# Fitting a minibinder to a DUF1330 protein

An aspartate sits in a short loop between helices of the target, a DUF1330 domain-containing protein from Paenibacillus. Around it lies a mostly helical surface, met by a 68-residue minibinder with two helices and flexible-looking ends. The complexes described here are models, and every binding outcome is a prediction drawn from them, not a measurement.

Target sequence: MSAYVVVDIEVHNEEVFQSYVSRVEALLKEEVPGFRNLSAERSPKGVEGPWQPSMIVIHEFPDMETASRFYYSDAYAPLIELRQSASSASVVLVAGRE

Starting binder: QQQSMSEEEVIDIMAEAILARNKANGGPPLSPAELARRVAYKYARYLRNQEERRRARRRLSSSSSSFQ

Computed backbone of the complex, before any changes:
């Protein structure tokens, strides 16, 4: 059962954010077989309701345990600090259906 | 899951984050000594928080701690 990490993120410092992206992509490639970057949309289309998202990122993990293990891993923790130095984000982990 | 990052890599990431936040807040350039002190503080917290992260992982999986 796949799991998804859904991020609404406003980037304040593009150079530092790209440093974060490069580091986290390298980490994901090494540690999470089955990871997919499904979307990184800088101009999401608001079609209903008051939600005005900035950038929407959708990452697929092979299951919720893997997504949780990565998000709370010792390796990811310092990268959260780097992301937060360059952006403001809301992050949720969402279980897939089936 | 075993940590894949070296101490040096974690320190580099923390230093980059501290410098970015300092610049965003309009702070004066940090001396090497002040940067080192801030990194050391964050790194010590990072080590102390390892068990907290492991507990958070267990709560999101089907296994739970008896300390709830």
């Amino acid at each position: 059962m796949s799991a998804y990490v859904v991020v609404d993120i406003e980037v304040h410092n593009e150079e530092v954010f790209q440093s974060y992206v490069s580091r986290v992509e390298a980490l994901l490639k090494e540690e999470v077989p089955g990871f997919r970057n499904l979307s990184a949309e800088r101009s999401p289309k608001g079609v209903e309701g008051p939600w005005q998202p900035s950038m929407i990122v959708i990452h697929e993990f092979p299951d919720m345990e893997t997504a949780s293990r990565f998000y709370y891993s010792d390796a990811y923790a310092p990268l959260i600090e780097l992301r937060q130095s360059a952006s403001s984000a809301s992050v949720v982990l969402v279980a897939g259906r089936e | 899951q075993q940590q894949s990052m070296s101490e040096e890599e974690v320190i580099d990431i923390m230093a980059e984050a501290i410098l970015a936040r300092n610049k965003a807040n309009g702070g004066p350039p940090l001396s090497p000594a002040e940067l080192a002190r801030r990194v050391a503080y964050k790194y010590a917290r990072y080590l102390r928080n390892q068990e907290e992260r492991r507990r958070a992982r267990r709560r999101l999986s089907s296994s739970s701690s008896s300390f709830q």

Each round changes the binder and compares it with the reference, the best design so far.

## Round 1: R53L

Q: Is the R53L variant predicted to bind better or worse than the reference?

A: Far worse. Arg53, in the binder's second helix, forms a salt bridge with the target's Asp74 and rests against Tyr72 and Ala77. Leucine only grazes Asp74, and the binder's Tyr46 also loses a hydrogen bond to the Asp74 backbone. A shorter, uncharged side chain seems unable to replace arginine's reach and charge.

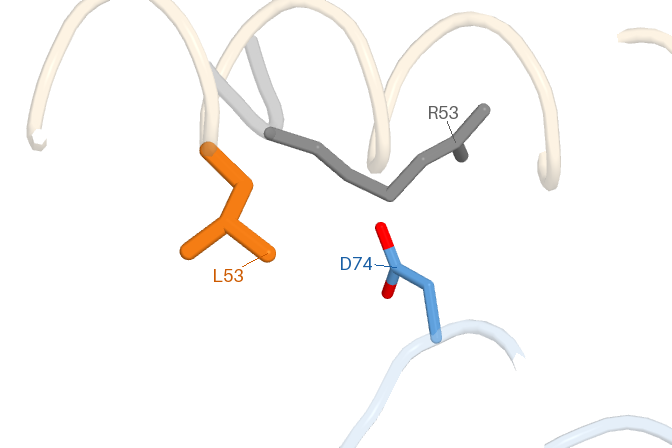
R53L near the target's Asp74, with the old binder laid onto the new pose; old side chains are gray, new ones orange and target residues blue. Throughout, dashed lines are the polar contacts of just the one model drawn; a bond that most other predictions lack is treated as absent in the text.

## Round 2: R21D

Q: How would you characterise the predicted effect of R21D?

A: Strongly unfavourable. Arg21, in the binder's first helix, pairs with the target's Glu81 and lies along Gln84 and Ser85. Aspartate keeps only the Ser85 contact. It is short and brings negative charge toward a glutamate, both plausible causes.

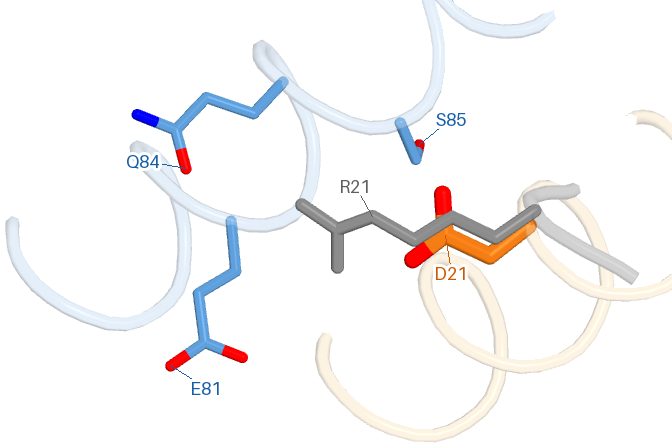
R21D with the target's Glu81, Gln84 and Ser85.

## Round 3: E16D, R53M, R57I

Q: Do E16D, R53M and R57I together improve predicted binding?

A: No, it declines sharply. The binder's Asp16 keeps the salt bridge to the target's Arg23 but loses glutamate's contacts with Ser19 and Leu82. Met53 scarcely reaches Asp74, and Ile57 abandons the target's Ser68, Arg69 and Tyr72. Each change sheds contacts, so none can be blamed alone.

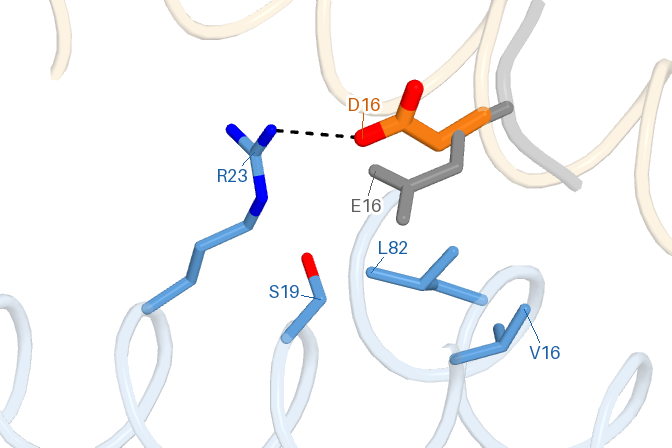
E16D with the target's Val16, Ser19, Arg23 and Leu82.

## Round 4: I13M, R21H, R53M

Q: Might the I13M, R21H and R53M variant be expected to bind more poorly?

A: Yes, much poorer binding is expected. No reliable pose emerges, so the new contacts are unknown. The variant replaces both arginines tested alone earlier, along with the binder's Ile13, which sits against the target's Arg23, Pro78, Leu79 and Leu82.

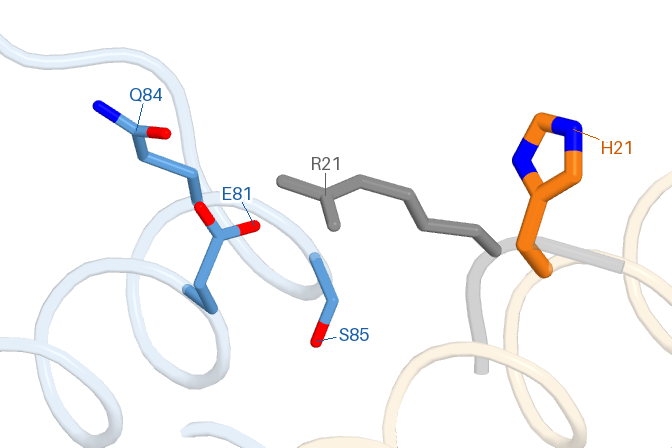
R21H with the target's Glu81, Gln84 and Ser85, the variant laid onto the earlier design's pose.

## Round 5: R21P

Q: Which way does predicted affinity move with R21P?

A: Steeply downward. Like aspartate, proline touches only the target's Ser85, giving up Glu81 and Gln84. Contacts from the binder's second helix thin out too. Proline may distort the first helix, but what both substitutions share is the loss of a long, positive side chain.

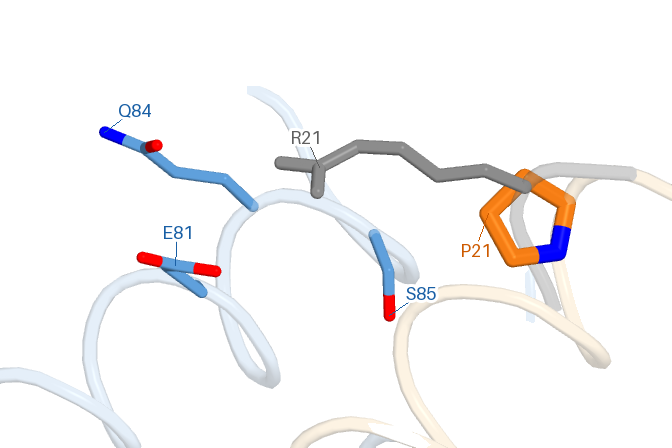
R21P with the target's Glu81, Gln84 and Ser85.

## Round 6: Q3I

Q: Would the Q3I variant bind better or worse than the reference?

A: Better, the prediction says. Gln3, in the binder's N-terminal loop, has no lasting contact. Isoleucine settles against the target's Glu31, Arg69, Phe70 and Ser73, while its backbone hydrogen-bonds to the backbone of Asp74 and Ala75. The branched, nonpolar side chain probably anchors the tail so that the backbones can pair. This variant becomes the reference.

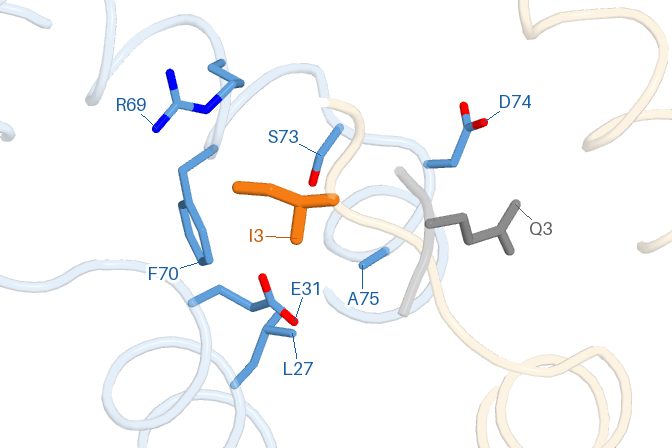
Q3I with target residues including Glu31, Arg69, Phe70, Ser73, Asp74 and Ala75.

## Round 7: M5I, I13Y, A17V

Q: What is the predicted effect of M5I, I13Y and A17V?

A: Very unfavourable. The complex cannot be modelled with confidence. In the reference, the binder's Met5 touches the target's Ala75, Ile13 meets the patch around Leu79, and Ala17 faces Glu81 and Leu82. Tyrosine and valine may crowd this close fit, though neither is tested alone.

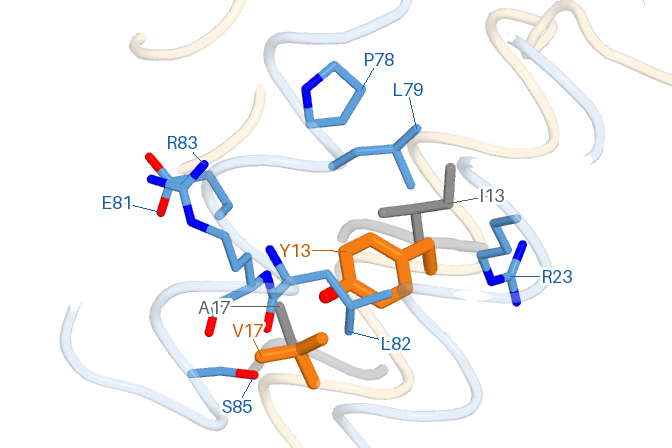
I13Y and A17V near the target's Arg23, Pro78, Leu79, Glu81 and Leu82, the variant laid onto the earlier design's pose.

## Round 8: S4T, M14L, I18V

Q: Does the version with S4T, M14L and I18V have improved predicted binding?

A: Yes, it improves. In the binder's first helix, Met14 only brushes the target's Pro78, whereas leucine fits against Pro78 and Glu81. Thr4 grazes Ala75 as serine did, and position 18 stays off the target. Leu14 is the likeliest contributor, but this round cannot separate the changes. All three enter the new reference.

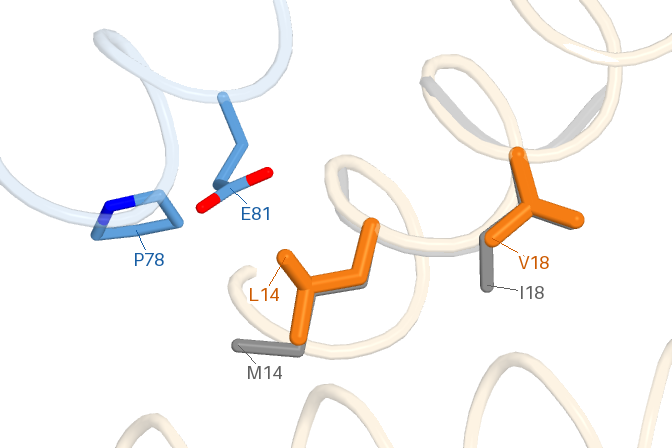
M14L and I18V with the target's Pro78 and Glu81.

## Round 9: S61A

Q: Might S61A be expected to weaken binding?

A: No, binding should be similar. Ser61, just past the binder's second helix, makes a glancing contact with the target's Glu65, and alanine makes none. That touch appears dispensable, and the reference stays.

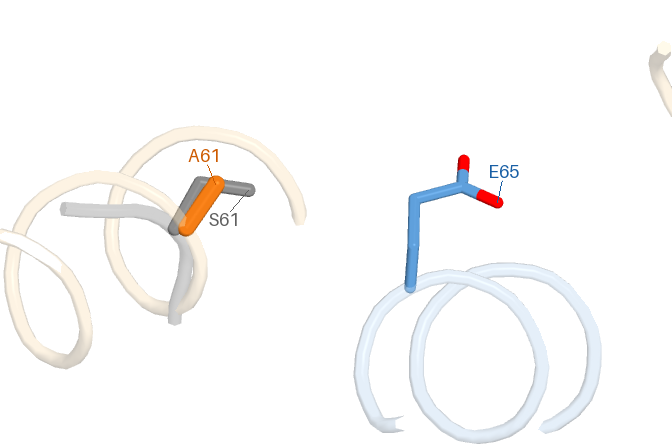
S61A with the target's Glu65.

## Round 10: L14A

Q: In which direction does L14A move the computed affinity?

A: Downward. Alanine cannot reach the target's Pro78 or Glu81, and the binder's Ala17 and Arg21 lose their hold on Glu81 too. This isolated change suggests that leucine's nonpolar bulk both covers the target and steadies neighbouring contacts.

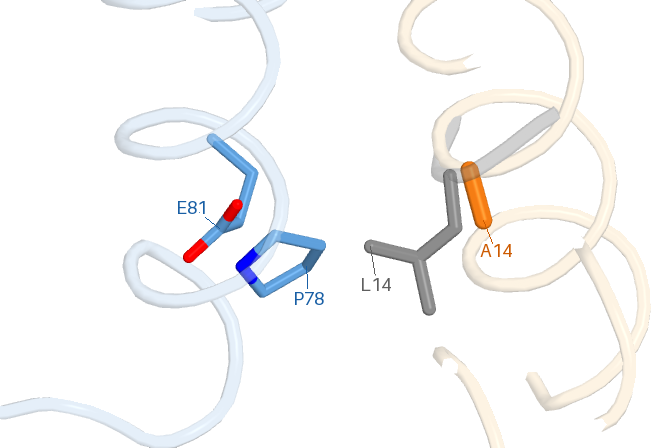
L14A with the target's Pro78 and Glu81.

## Round 11: I11K, A24R, L60A

Q: Should I11K, A24R and L60A together bind better or worse than the reference?

A: Worse, according to the prediction. Arg24, in the binder's first helix, gains hydrogen bonds to the target's His12 and the Gln84 backbone, where alanine made no contact. Ala60 gives up leucine's packing against the target's Ser68 and Tyr72. Position 11 stays off the interface. Uncovering Tyr72 is a plausible cost, though the binder's tail also loses hydrogen bonds to Asp74.

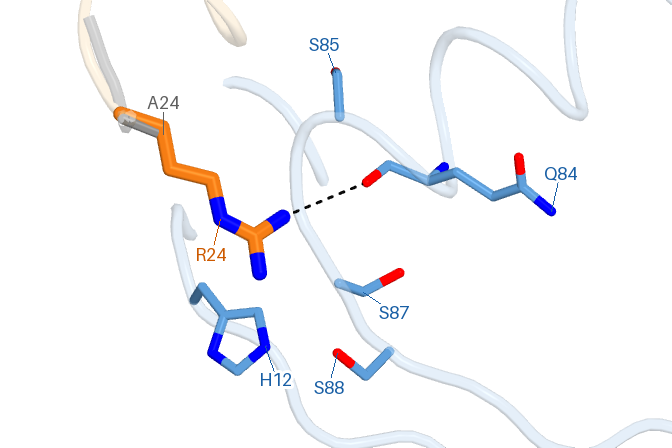
A24R with the target's His12, Gln84, Ser85, Ser87 and Ser88.

## Round 12: D12E, Q50K, A56L

Q: How do D12E, Q50K and A56L affect predicted binding?

A: The effect is about neutral. The binder's Lys50 adds a salt bridge to the target's Asp74, which glutamine already touched. Leu56 lies on Tyr72 as alanine did, and the binder's Glu12 just reaches Arg23. Meanwhile the tail loses hydrogen bonds to Asp74, perhaps offsetting any gain. The reference is kept.

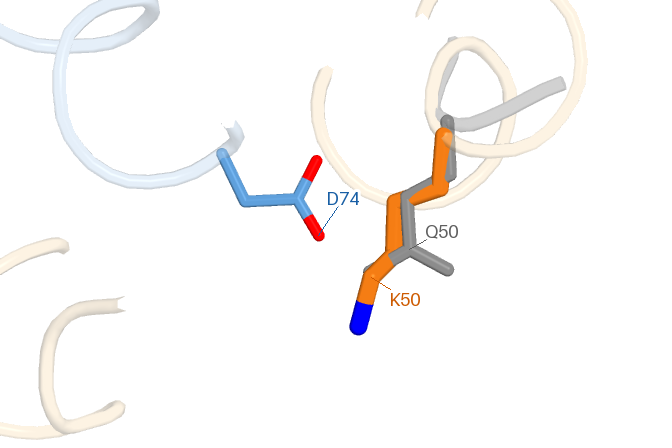
Q50K with the target's Asp74.

## Round 13: A24R, S63G, S64A

Q: Is binding predicted to improve with A24R, S63G and S64A?

A: No, it is on a par. The binder's Arg24 hydrogen-bonds to the target's His12 and Ser88 and the backbone of Gln84 and Ser87, but Arg21 loses Glu81 and Gln84. One set of contacts may be traded for another, so that salt bridge is not always essential. Binder positions 63 and 64, in the C-terminal loop, remain clear of the target.

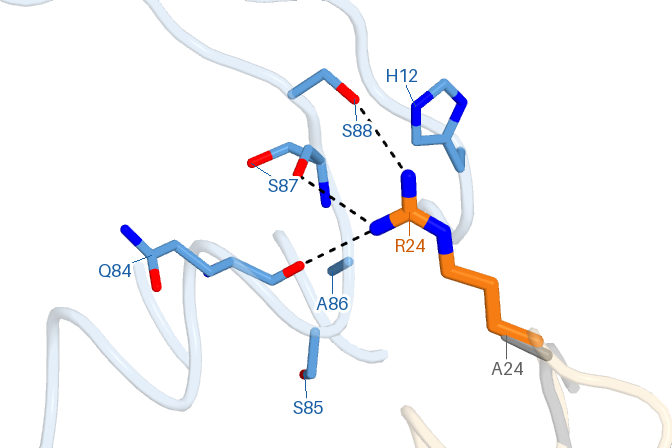
A24R with the target's His12 and Gln84 through Ser88.

## Round 14: A24R, A56L, S65A

Q: Might A24R, A56L and S65A be expected to give poorer binding?

A: No, it should be much the same. The binder's Arg24 again reaches the target's His12, Gln84 and Ser88, Leu56 stays on Tyr72, and binder position 65 touches nothing. The N-terminal tail loses some contacts. Since Arg24 is tolerated here and in round 13, the decline in round 11 more likely involves L60A or I11K.

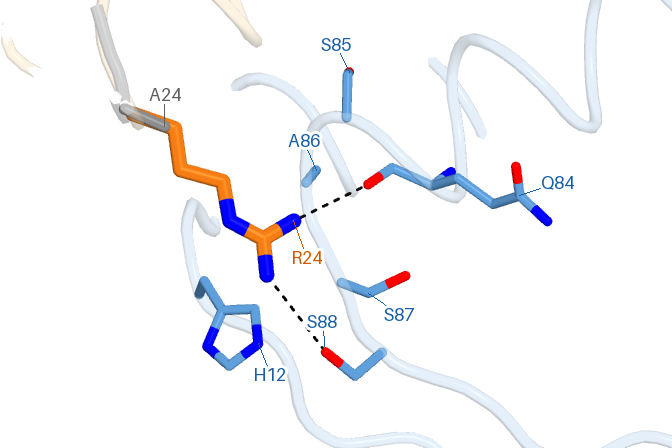
A24R beside the target's His12 and the stretch from Gln84 to Ser88.

## Round 15: M5R, R53K, Q68Y

Q: Where does predicted affinity go with M5R, R53K and Q68Y?

A: Far downward. The binder's Arg5 keeps methionine's contact with the target's Ala75 and adds salt bridges to Glu30 and Glu31. Lys53 retains the Asp74 salt bridge and hydrogen-bonds to the Tyr72 backbone, but loses arginine's packing on Tyr72 and Ala77. The binder's Tyr68 makes no contact. Charge alone may not suffice at position 53, although M5R could also be responsible.

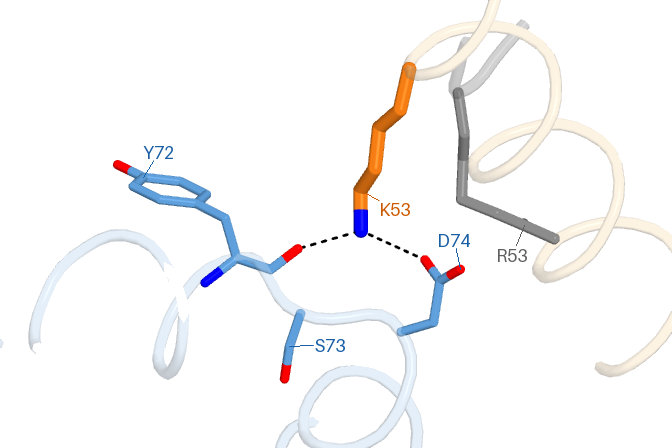
R53K with the target's Tyr72, Ser73 and Asp74, the old binder laid onto the new pose.

## Round 16: R58E

Q: Is R58E predicted to bind better or worse than the reference?

A: Neither; about the same. Position 58, in the binder's second helix, has no steady target contact with either charge. Neighbouring Arg57 trades the target's Glu65 and Ser68 for a hydrogen bond to the Tyr72 backbone, at no evident cost.

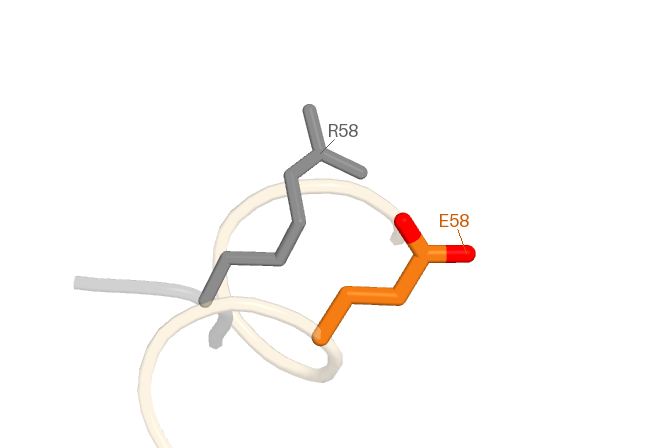
R58E, with no target residue close enough to be drawn.

## Round 17: A56L

Q: What effect is predicted for A56L alone?

A: A neutral one. Both alanine and leucine rest on the target's Tyr72, while contacts elsewhere come and go. As in rounds 12 and 14, extra bulk here seems to fit without helping. The binder keeps Ala56.

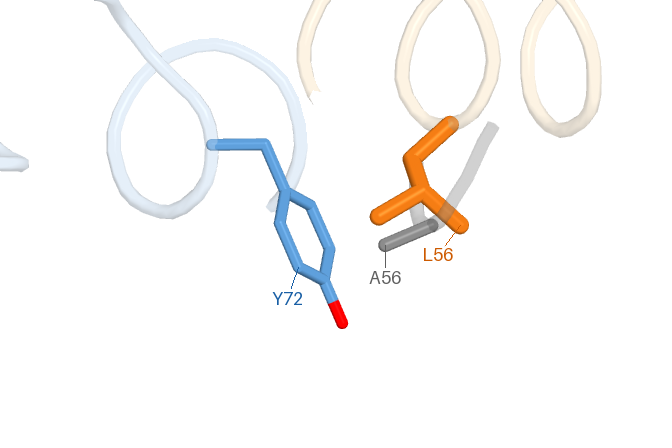
A56L with the target's Tyr72.

## Round 18: A20I

Q: Does A20I improve predicted binding over the reference?

A: No, it declines. Ala20, in the binder's first helix, touches the target's Val16. Isoleucine keeps that contact and adds Ser85, so the contacts do not explain the result. A branched side chain may be too bulky here or suit the helix less well.

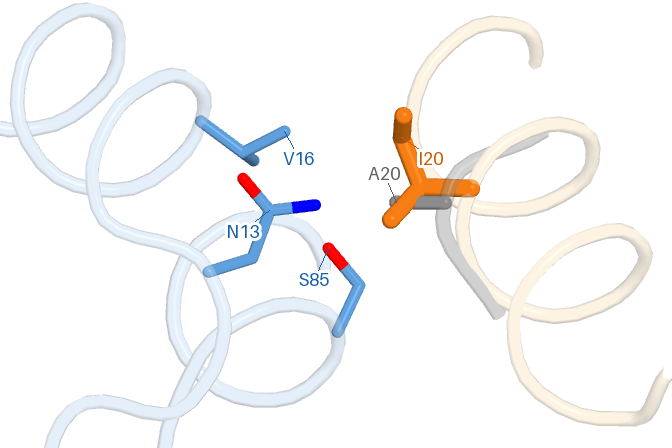
A20I with the target's Asn13, Val16 and Ser85.

## Round 19: N49G

Q: Might the N49G variant be expected to bind more poorly?

A: No, similar binding is expected. Neither asparagine nor glycine at this position in the binder's second helix holds on to the target. Glycine tends to loosen helices, but no penalty is apparent, and Arg57 shifts as in round 16.

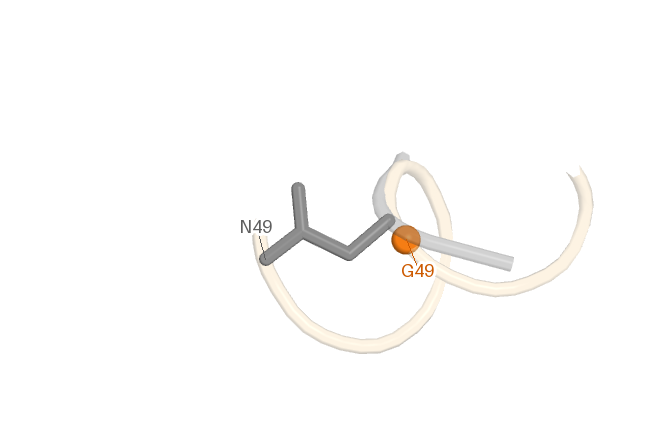
N49G, with no target residue near enough to be shown.

## The resulting design

The best design overall is the round 8 variant, carrying Q3I, S4T, M14L and I18V. It is predicted to bind far better than the starting binder, and its interface is modelled with confidence.

Final binder: QQITMSEEEVIDILAEAVLARNKANGGPPLSPAELARRVAYKYARYLRNQEERRRARRRLSSSSSSFQ

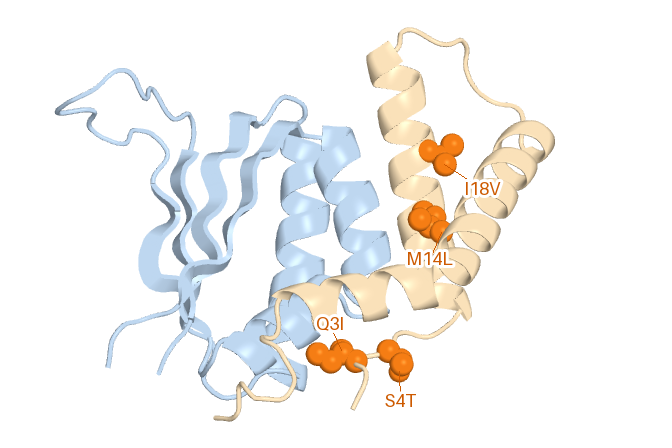
The whole final complex, with the target pale blue, the binder pale orange and side chains that differ from the start as orange spheres.

## What this target wants

The predictions favour nonpolar packing flanked by long, charged side chains. On the binder's tail, Ile3 lies against the target's Phe70 and pairs its backbone with Asp74 and Ala75. In the first helix, Ile13 and Leu14 cover the patch formed by the target's Pro78, Leu79, Glu81 and Leu82. Small residues appear to suit binder position 20 and perhaps 17, while Glu16 pairs with the target's Arg23.

Arginine is favoured at binder positions 21 and 53, facing the target's Glu81 and Asp74, probably for packing as well as charge. The binder's Tyr46 also holds Asp74, and Arg57 and Leu60 cover Tyr72, though none of these is tested alone.

The predictions argue against replacing Arg21 or Arg53, trimming Leu14 to alanine or enlarging Ala20 to isoleucine. Binder positions 49, 56, 58 and 61 tolerate the substitutions tried. New salt bridges and hydrogen bonds are no guarantee of better predicted binding, particularly when existing contacts are lost alongside them.